The site on this GntR family regulatory protein from Burkholderiaceae is built from largely nonpolar helix faces bordered by loops. A helical minibinder, here of 92 residues, has to cover that greasy surface while accommodating the polar groups around it. All structures and binding effects described here are inferred by computation, not observed.

Target sequence: MNSLRYLNVTPQCGSTCSAIVAALETAIRAGQTLAGDVLPSQRLMADFMGVHNNTVNRAMREAARRGLVSARTRLGTTVIARPKT

Starting binder: HEEEEEEEEREIKKEIKYFAKIGRKVQRKLKKGKFKNKKEKKLYKELLEALIQKALIFLLLFPNGSPRRALREMRKSRKEIEELLKEAKKAQ

The predicted pose of the binder on its target:
């Protein structure tokens, strides 16, 4: 039983959240953003996309879980080392 | 030259606000769920997905690239989004 593992990882990401993560991954893979780049604030992203802040927050957490970004910088969310396309 | 860059940055902020207004309208429409038919609902879902894709790409371009290029791409995407919105309204 892997219930403890799911308690430590909350990868819940609905269809809108998944669309955000996929868009970010595509932009990184296409070289449209580079490692160390600072993403816009979550509020700006949510407003521009027309989605709720919580949805963007979940998407950024999922992107961080995948190693695409880091949310632990004082500058905000930054792109981690560029994945190979 | 500084004056041109300030104007471009102001125009980018206006485009961001415009996209935000459209995004909120589309999300509100999808949440409330009052559609004339199945085709209209599908077009609004496609519109939301396109908004997300284009918004993210342009938000990434603005901090790391030329304001002029970012503005040009935002204006092009705005036209595409407006065409999708017109199509969704005509799907009556």
């Amino acid at each position: 039983m892997n219930s403890l593992r799911y308690l430590n990882v909350t990868p819940q990401c609905g269809s809108t959240c998944s669309a955000i993560v996929a868009a970010l991954e595509t932009a990184i893979r296409a070289g449209q953003t580079l490692a160390g780049d600072v993403l816009p604030s979550q509020r700006l992203m949510a407003d521009f996309m027309g989605v709720h802040n919580n949805t963007v927050n979940r998407a950024m957490r999922e992107a961080a879980r995948r190693g695409l970004v880091s949310a632990r910088t004082r500058l905000g969310t930054t792109v981690i080392a560029r994945p190979k396309t | 030259h500084e004056e041109e860059e300030e104007e471009e940055e102001r125009e980018i902020k206006k485009e961001i606000k415009y996209f935000a207004k459209i995004g909120r309208k589309v999300q509100r429409k999808l949440k409330k769920g009052k559609f004339k038919n199945k085709k209209e609902k599908k077009l609004y879902k496609e519109l939301l997905e396109a908004l997300i894709q284009k918004a993210l790409i342009f938000l990434l371009l603005f901090p790391n690239g030329s304001p002029r290029r970012a503005l040009r791409e935002m204006r092009k995407s705005r036209k595409e989004i407006e065409e999708l919105l017109k199509e969704a309204k005509k799907a009556q």

Each trial mutates the incumbent, the best design so far, and is judged against it.

Trial 1 evaluates A55V, in the binder's second helix, and the result is predicted to bind about as tightly as the incumbent. Valine rests on the target's Phe48 and Met49, just as alanine does. Its extra methyl groups apparently fit but reach nothing new, and Ala55 stays.

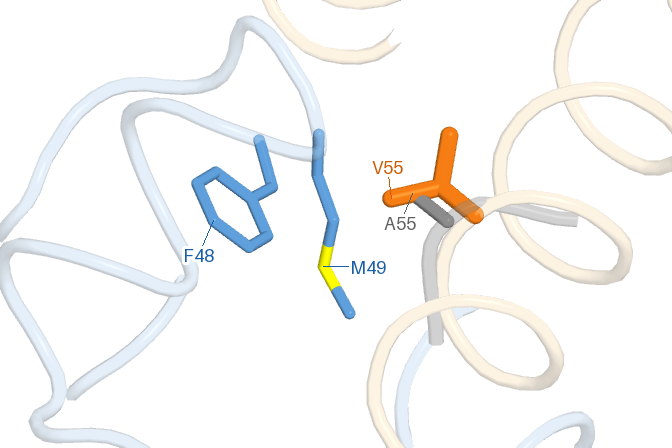
A55V beside target Phe48 and Met49, with the old side chain gray, the new one orange and target residues blue. The close-ups each come from a single predicted structure, whose polar contacts are dashed; the text goes by what most predictions agree on, which may be fewer bonds.

Trial 2 scores L56Q; the predicted verdict is detrimental. Binder Leu56 lies against the target's Ala23, Leu24 and Met49, and with glutamine the complex cannot be modelled reliably. An amide probably finds little among these nonpolar side chains to replace the water it sheds.

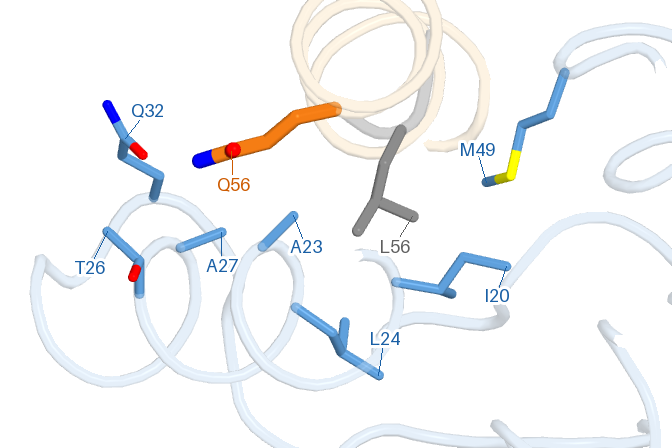
L56Q with nearby target residues, including Ala23, Leu24 and Met49.

Trial 3 mutations: A20S, L59K and L60M. Binding call: predicted weaker. In the incumbent, Ala20 grazes target Asp47 and Phe48, Leu59 covers target Pro40, Leu44, Met45 and Phe48, and Leu60 meets target Thr33. The variant has no dependable placement. A charge on the greasy patch under position 59 is a plausible cause, though the mutations cannot be separated.

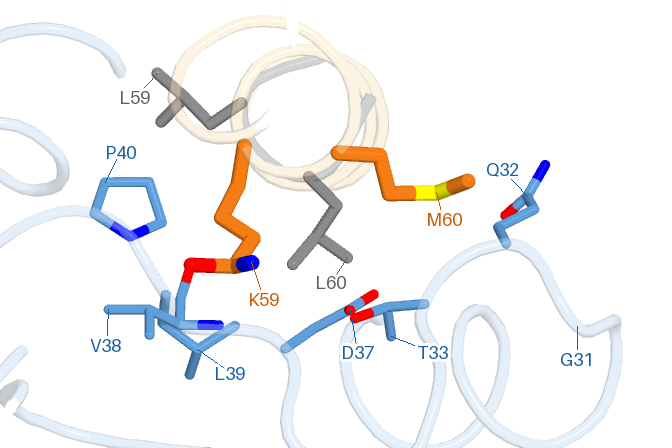
L59K and L60M near target Thr33, Leu39 and Pro40.

Trial 4 evaluates F19Y, A55L and L59Q together, giving a binder predicted to be looser than the incumbent. Binder Phe19 only brushes target Phe48, while Ala55 and Leu59 sit against it. With the variant's position uncertain, crowding at 55 and polarity at 59 are both possible explanations.

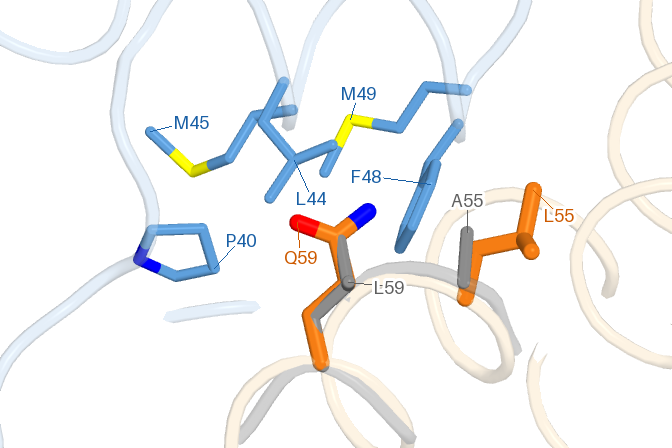
L59Q and A55L among target Pro40, Leu44, Met45, Phe48 and Met49.

Trial 5 scores L59E, and the modelled effect is detrimental. No trustworthy complex emerges. This time the binder's Leu59 changes alone, supporting the inference that the patch formed by target Pro40, Leu44, Met45 and Phe48 offers no compensation for burying a charge. The starting design remains the incumbent.

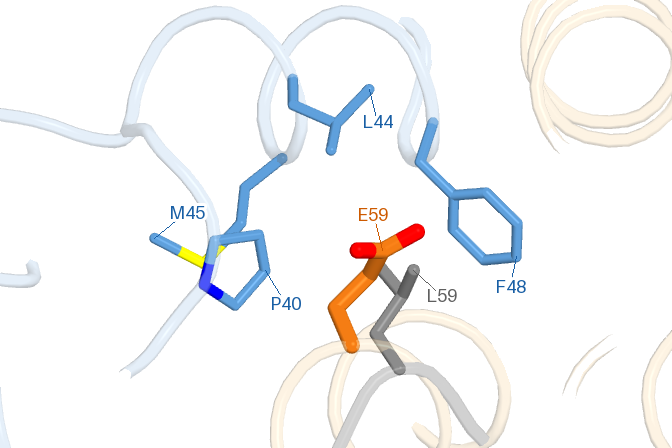
L59E facing target Pro40, Leu44, Met45 and Phe48.

Trial 6 mutation: I16V. Binding call: predicted stronger. This position in the binder's first helix leans on target Phe48 with either side chain, so the contacts do not explain the gain. Losing a carbon may let the helices settle more comfortably. Val16 is carried forward.

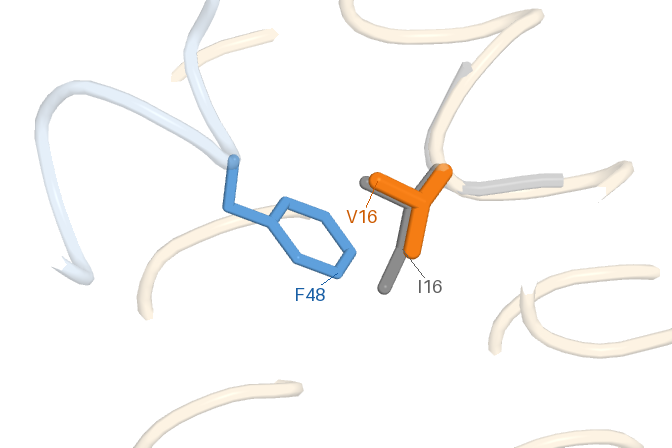
I16V beside target Phe48, with the old binder laid onto the new pose.

Trial 7 evaluates L59Y, and this binder is predicted to hold the target more tightly. Tyrosine keeps leucine's contacts with target Pro40, Leu44, Met45 and Phe48 and adds a hydrogen bond to the Pro40 backbone. The ring presumably covers the nonpolar patch while the hydroxyl reaches the loop at its edge. Relative to the Val16 design, binder Ala55 also gains contact with target Met49, and binder Phe62 with target Phe48. Tyr59 joins the incumbent.

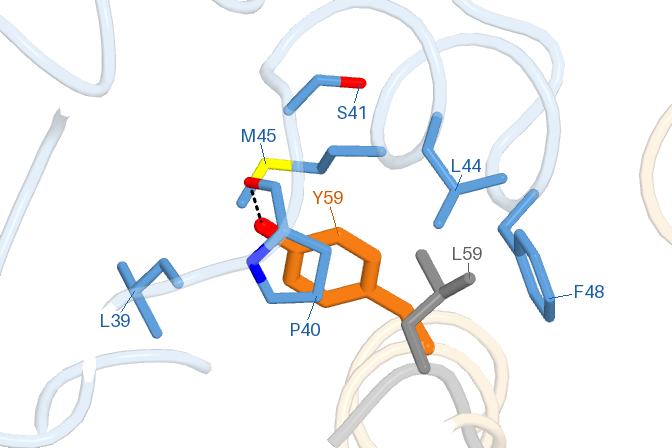
L59Y with target Pro40, Ser41, Leu44, Met45 and Phe48.

Trial 8 scores L60A; the predicted verdict is strongly detrimental. Binder Leu60 rests on Thr33 in a target loop, and the alanine variant cannot be placed with confidence. A lone methyl is probably too short to reach, suggesting that this modest-looking contact matters.

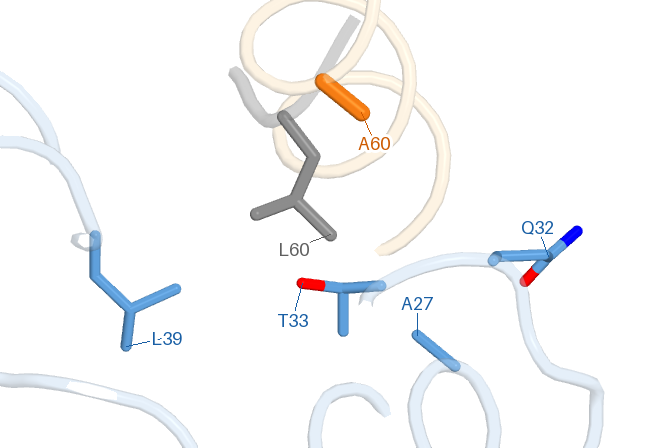
L60A near target Ala27, Gln32, Thr33 and Leu39.

Trial 9 mutation: F58Q. Binding call: predicted much weaker. The binder's Phe58 lies against the target's Phe48, and glutamine leaves the binding mode unresolved. In this background the pairing of aromatic rings appears to help hold the complex together, and Phe58 is retained.

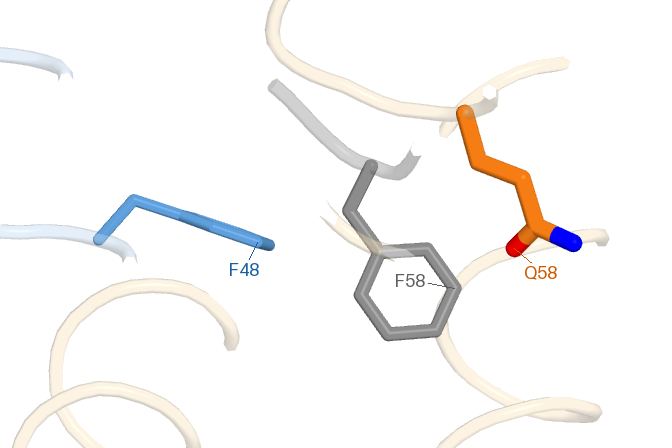
F58Q beside target Phe48.

Trial 10 evaluates Q27R, F58Q and P63G together, and the resulting binder is predicted to be far tighter. In the first helix, Arg27 keeps glutamine's hydrogen bond to the backbone of target Gly50 and adds packing against target Thr16. Gln58 lies on target Phe48, as phenylalanine did, while Gly63 only skims target Pro40 and Leu44, where proline sat against Pro40. Elsewhere, binder Phe62 gains target Leu44, binder Met74 picks up target Phe48, and binder Arg24 leaves target Gly50.

F58Q is very costly alone, so its effect evidently depends on its companions. Arginine's reach or a helix relaxed by losing proline could be responsible, but neither is isolated. All three mutations are carried forward.

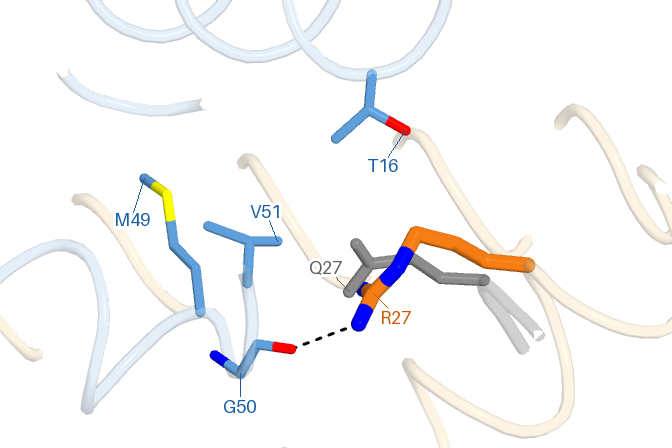
Q27R with target Thr16, Met49, Gly50 and Val51.

Trial 11 scores I52T, and the modelled effect is inconsequential. Threonine preserves the contacts that this second-helix position makes with target Ala19, Ile20 and Met49. It shares isoleucine's branched shape, which seems sufficient despite the hydroxyl. The incumbent keeps Ile52.

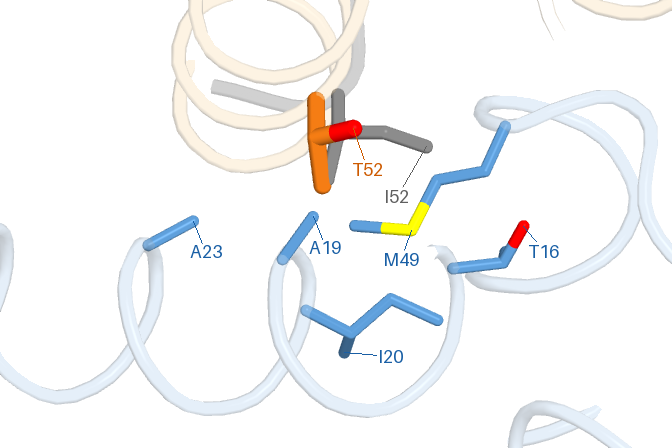
I52T among target Ala19, Ile20 and Met49.

Trial 12 mutation: R27P. Binding call: predicted much weaker. Binder Arg27 spans target Thr16 and Gly50, whereas the proline variant yields no credible complex. Proline has neither the reach nor a hydrogen-bond donor, and it may also distort the first helix.

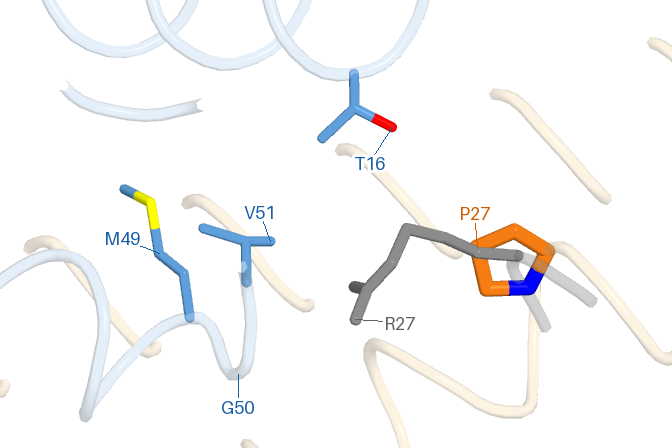
R27P near target Thr16 and Gly50, with the variant laid onto the earlier design's pose.

Trial 13 evaluates R27M, giving a binder predicted to be far looser, again without a reliable placement. Methionine is long and comfortable in helices, so helix distortion is an unlikely explanation here. Like proline, its side chain cannot donate a hydrogen bond to the backbone of target Gly50.

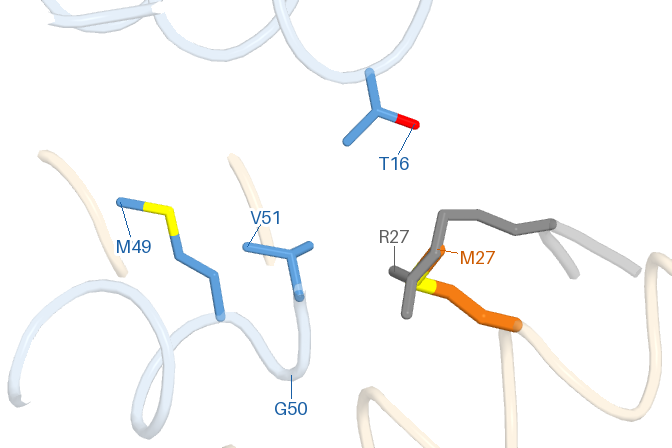
R27M with target Thr16, Met49, Gly50 and Val51.

Trial 14 scores Y59W, F62M and N64H together; the predicted verdict is detrimental. Trp59 keeps target Pro40, Leu44 and Met45, trades Phe48 for Leu39, and hydrogen-bonds to the backbone of Ser41 instead of Pro40. Binder Met62 keeps target Phe48 but loses Leu44, while binder Ala55 gains target Phe48. His64 brushes target Gln32, Thr33 and Asp37, where asparagine brushed Val38 and Pro40. Poorer coverage of target Leu44 and Phe48 may account for the loss, but no single mutation can be blamed.

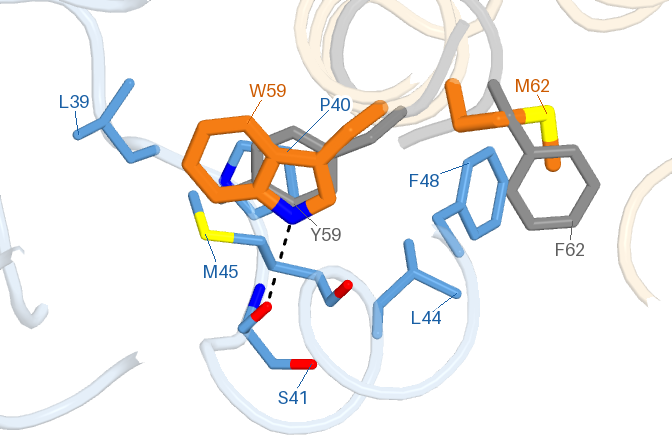
Y59W and F62M near target Leu39, Pro40, Ser41, Leu44 and Phe48.

Trial 15 mutations: A20I, A55P and L60N. Binding call: predicted much weaker. In the incumbent, Ala20 grazes target Gly50, Ala55 meets target Met49, and Leu60 meets target Thr33; the variant's contacts cannot be established. Proline could kink the second helix, asparagine shortens a position already sensitive to trimming, and isoleucine adds bulk. Any of these might contribute.

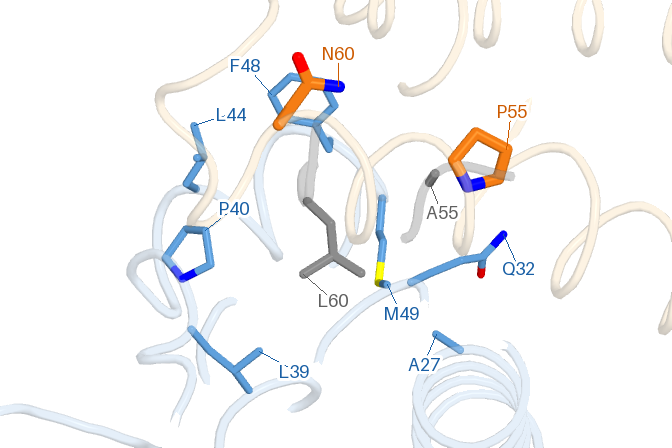
L60N and A55P near target Gln32, Leu39, Phe48 and Met49, with the variant laid onto the earlier design's pose.

Trial 16 evaluates I52R, and the binder is predicted to be far looser, with no well-defined complex. Binder Ile52 nestles against target Ala19, Ile20 and Met49. Since threonine is tolerated there, the likely problem is arginine's length and charge rather than polarity as such.

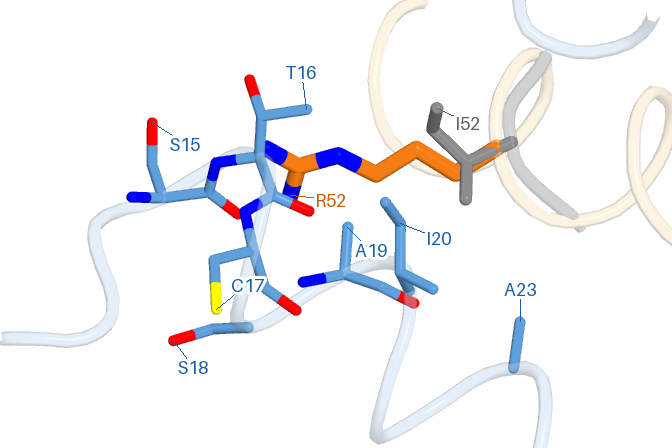
I52R near target Thr16, Ala19, Ile20 and Ala23, with the variant laid onto the earlier design's pose.

Trial 17 scores R27L; the modelled effect is strongly detrimental, and the placement is uncertain. Leucine could in principle pack on target Thr16, but offers no donor for the Gly50 backbone. Proline, methionine and leucine all lack that donor and arginine's charge, which suggests that nonpolar bulk alone is not enough here.

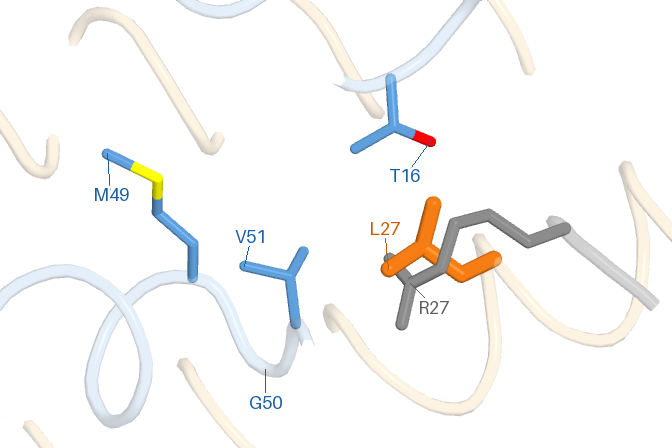
R27L with target Thr16, Met49, Gly50 and Val51.

The best design overall is the one from trial 10, carrying I16V, Q27R, F58Q, L59Y and P63G. It is predicted to bind far better than the start, and its interface is modelled with confidence.

Final binder: HEEEEEEEEREIKKEVKYFAKIGRKVRRKLKKGKFKNKKEKKLYKELLEALIQKALIQYLLFGNGSPRRALREMRKSRKEIEELLKEAKKAQ

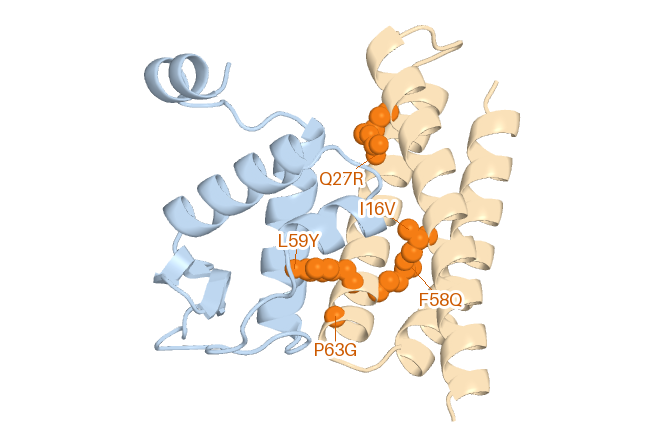
The final complex, target pale blue and binder pale orange, with side chains that differ from the start as orange spheres.

The predictions favor a binder whose second helix covers the target's nonpolar surface, with hydrogen bonds to loop backbone at the edges. Target Phe48 is the hub, surrounded by binder Val16, Gln58, Tyr59, Phe62 and Met74. Position 59 does best with tyrosine, which combines packing with a bond to target Pro40, and position 27 with arginine, which packs on target Thr16 and bonds to Gly50. Leucine is favored at 56 and 60, a compact branched residue at 52, and alanine or valine at 55.

The predictions argue against charge at 52 or 59, an amide at 56, trimming Leu60, and nonpolar replacements for Arg27. Gln58 is supported only in the company of Arg27 and Gly63, so those three are best kept together.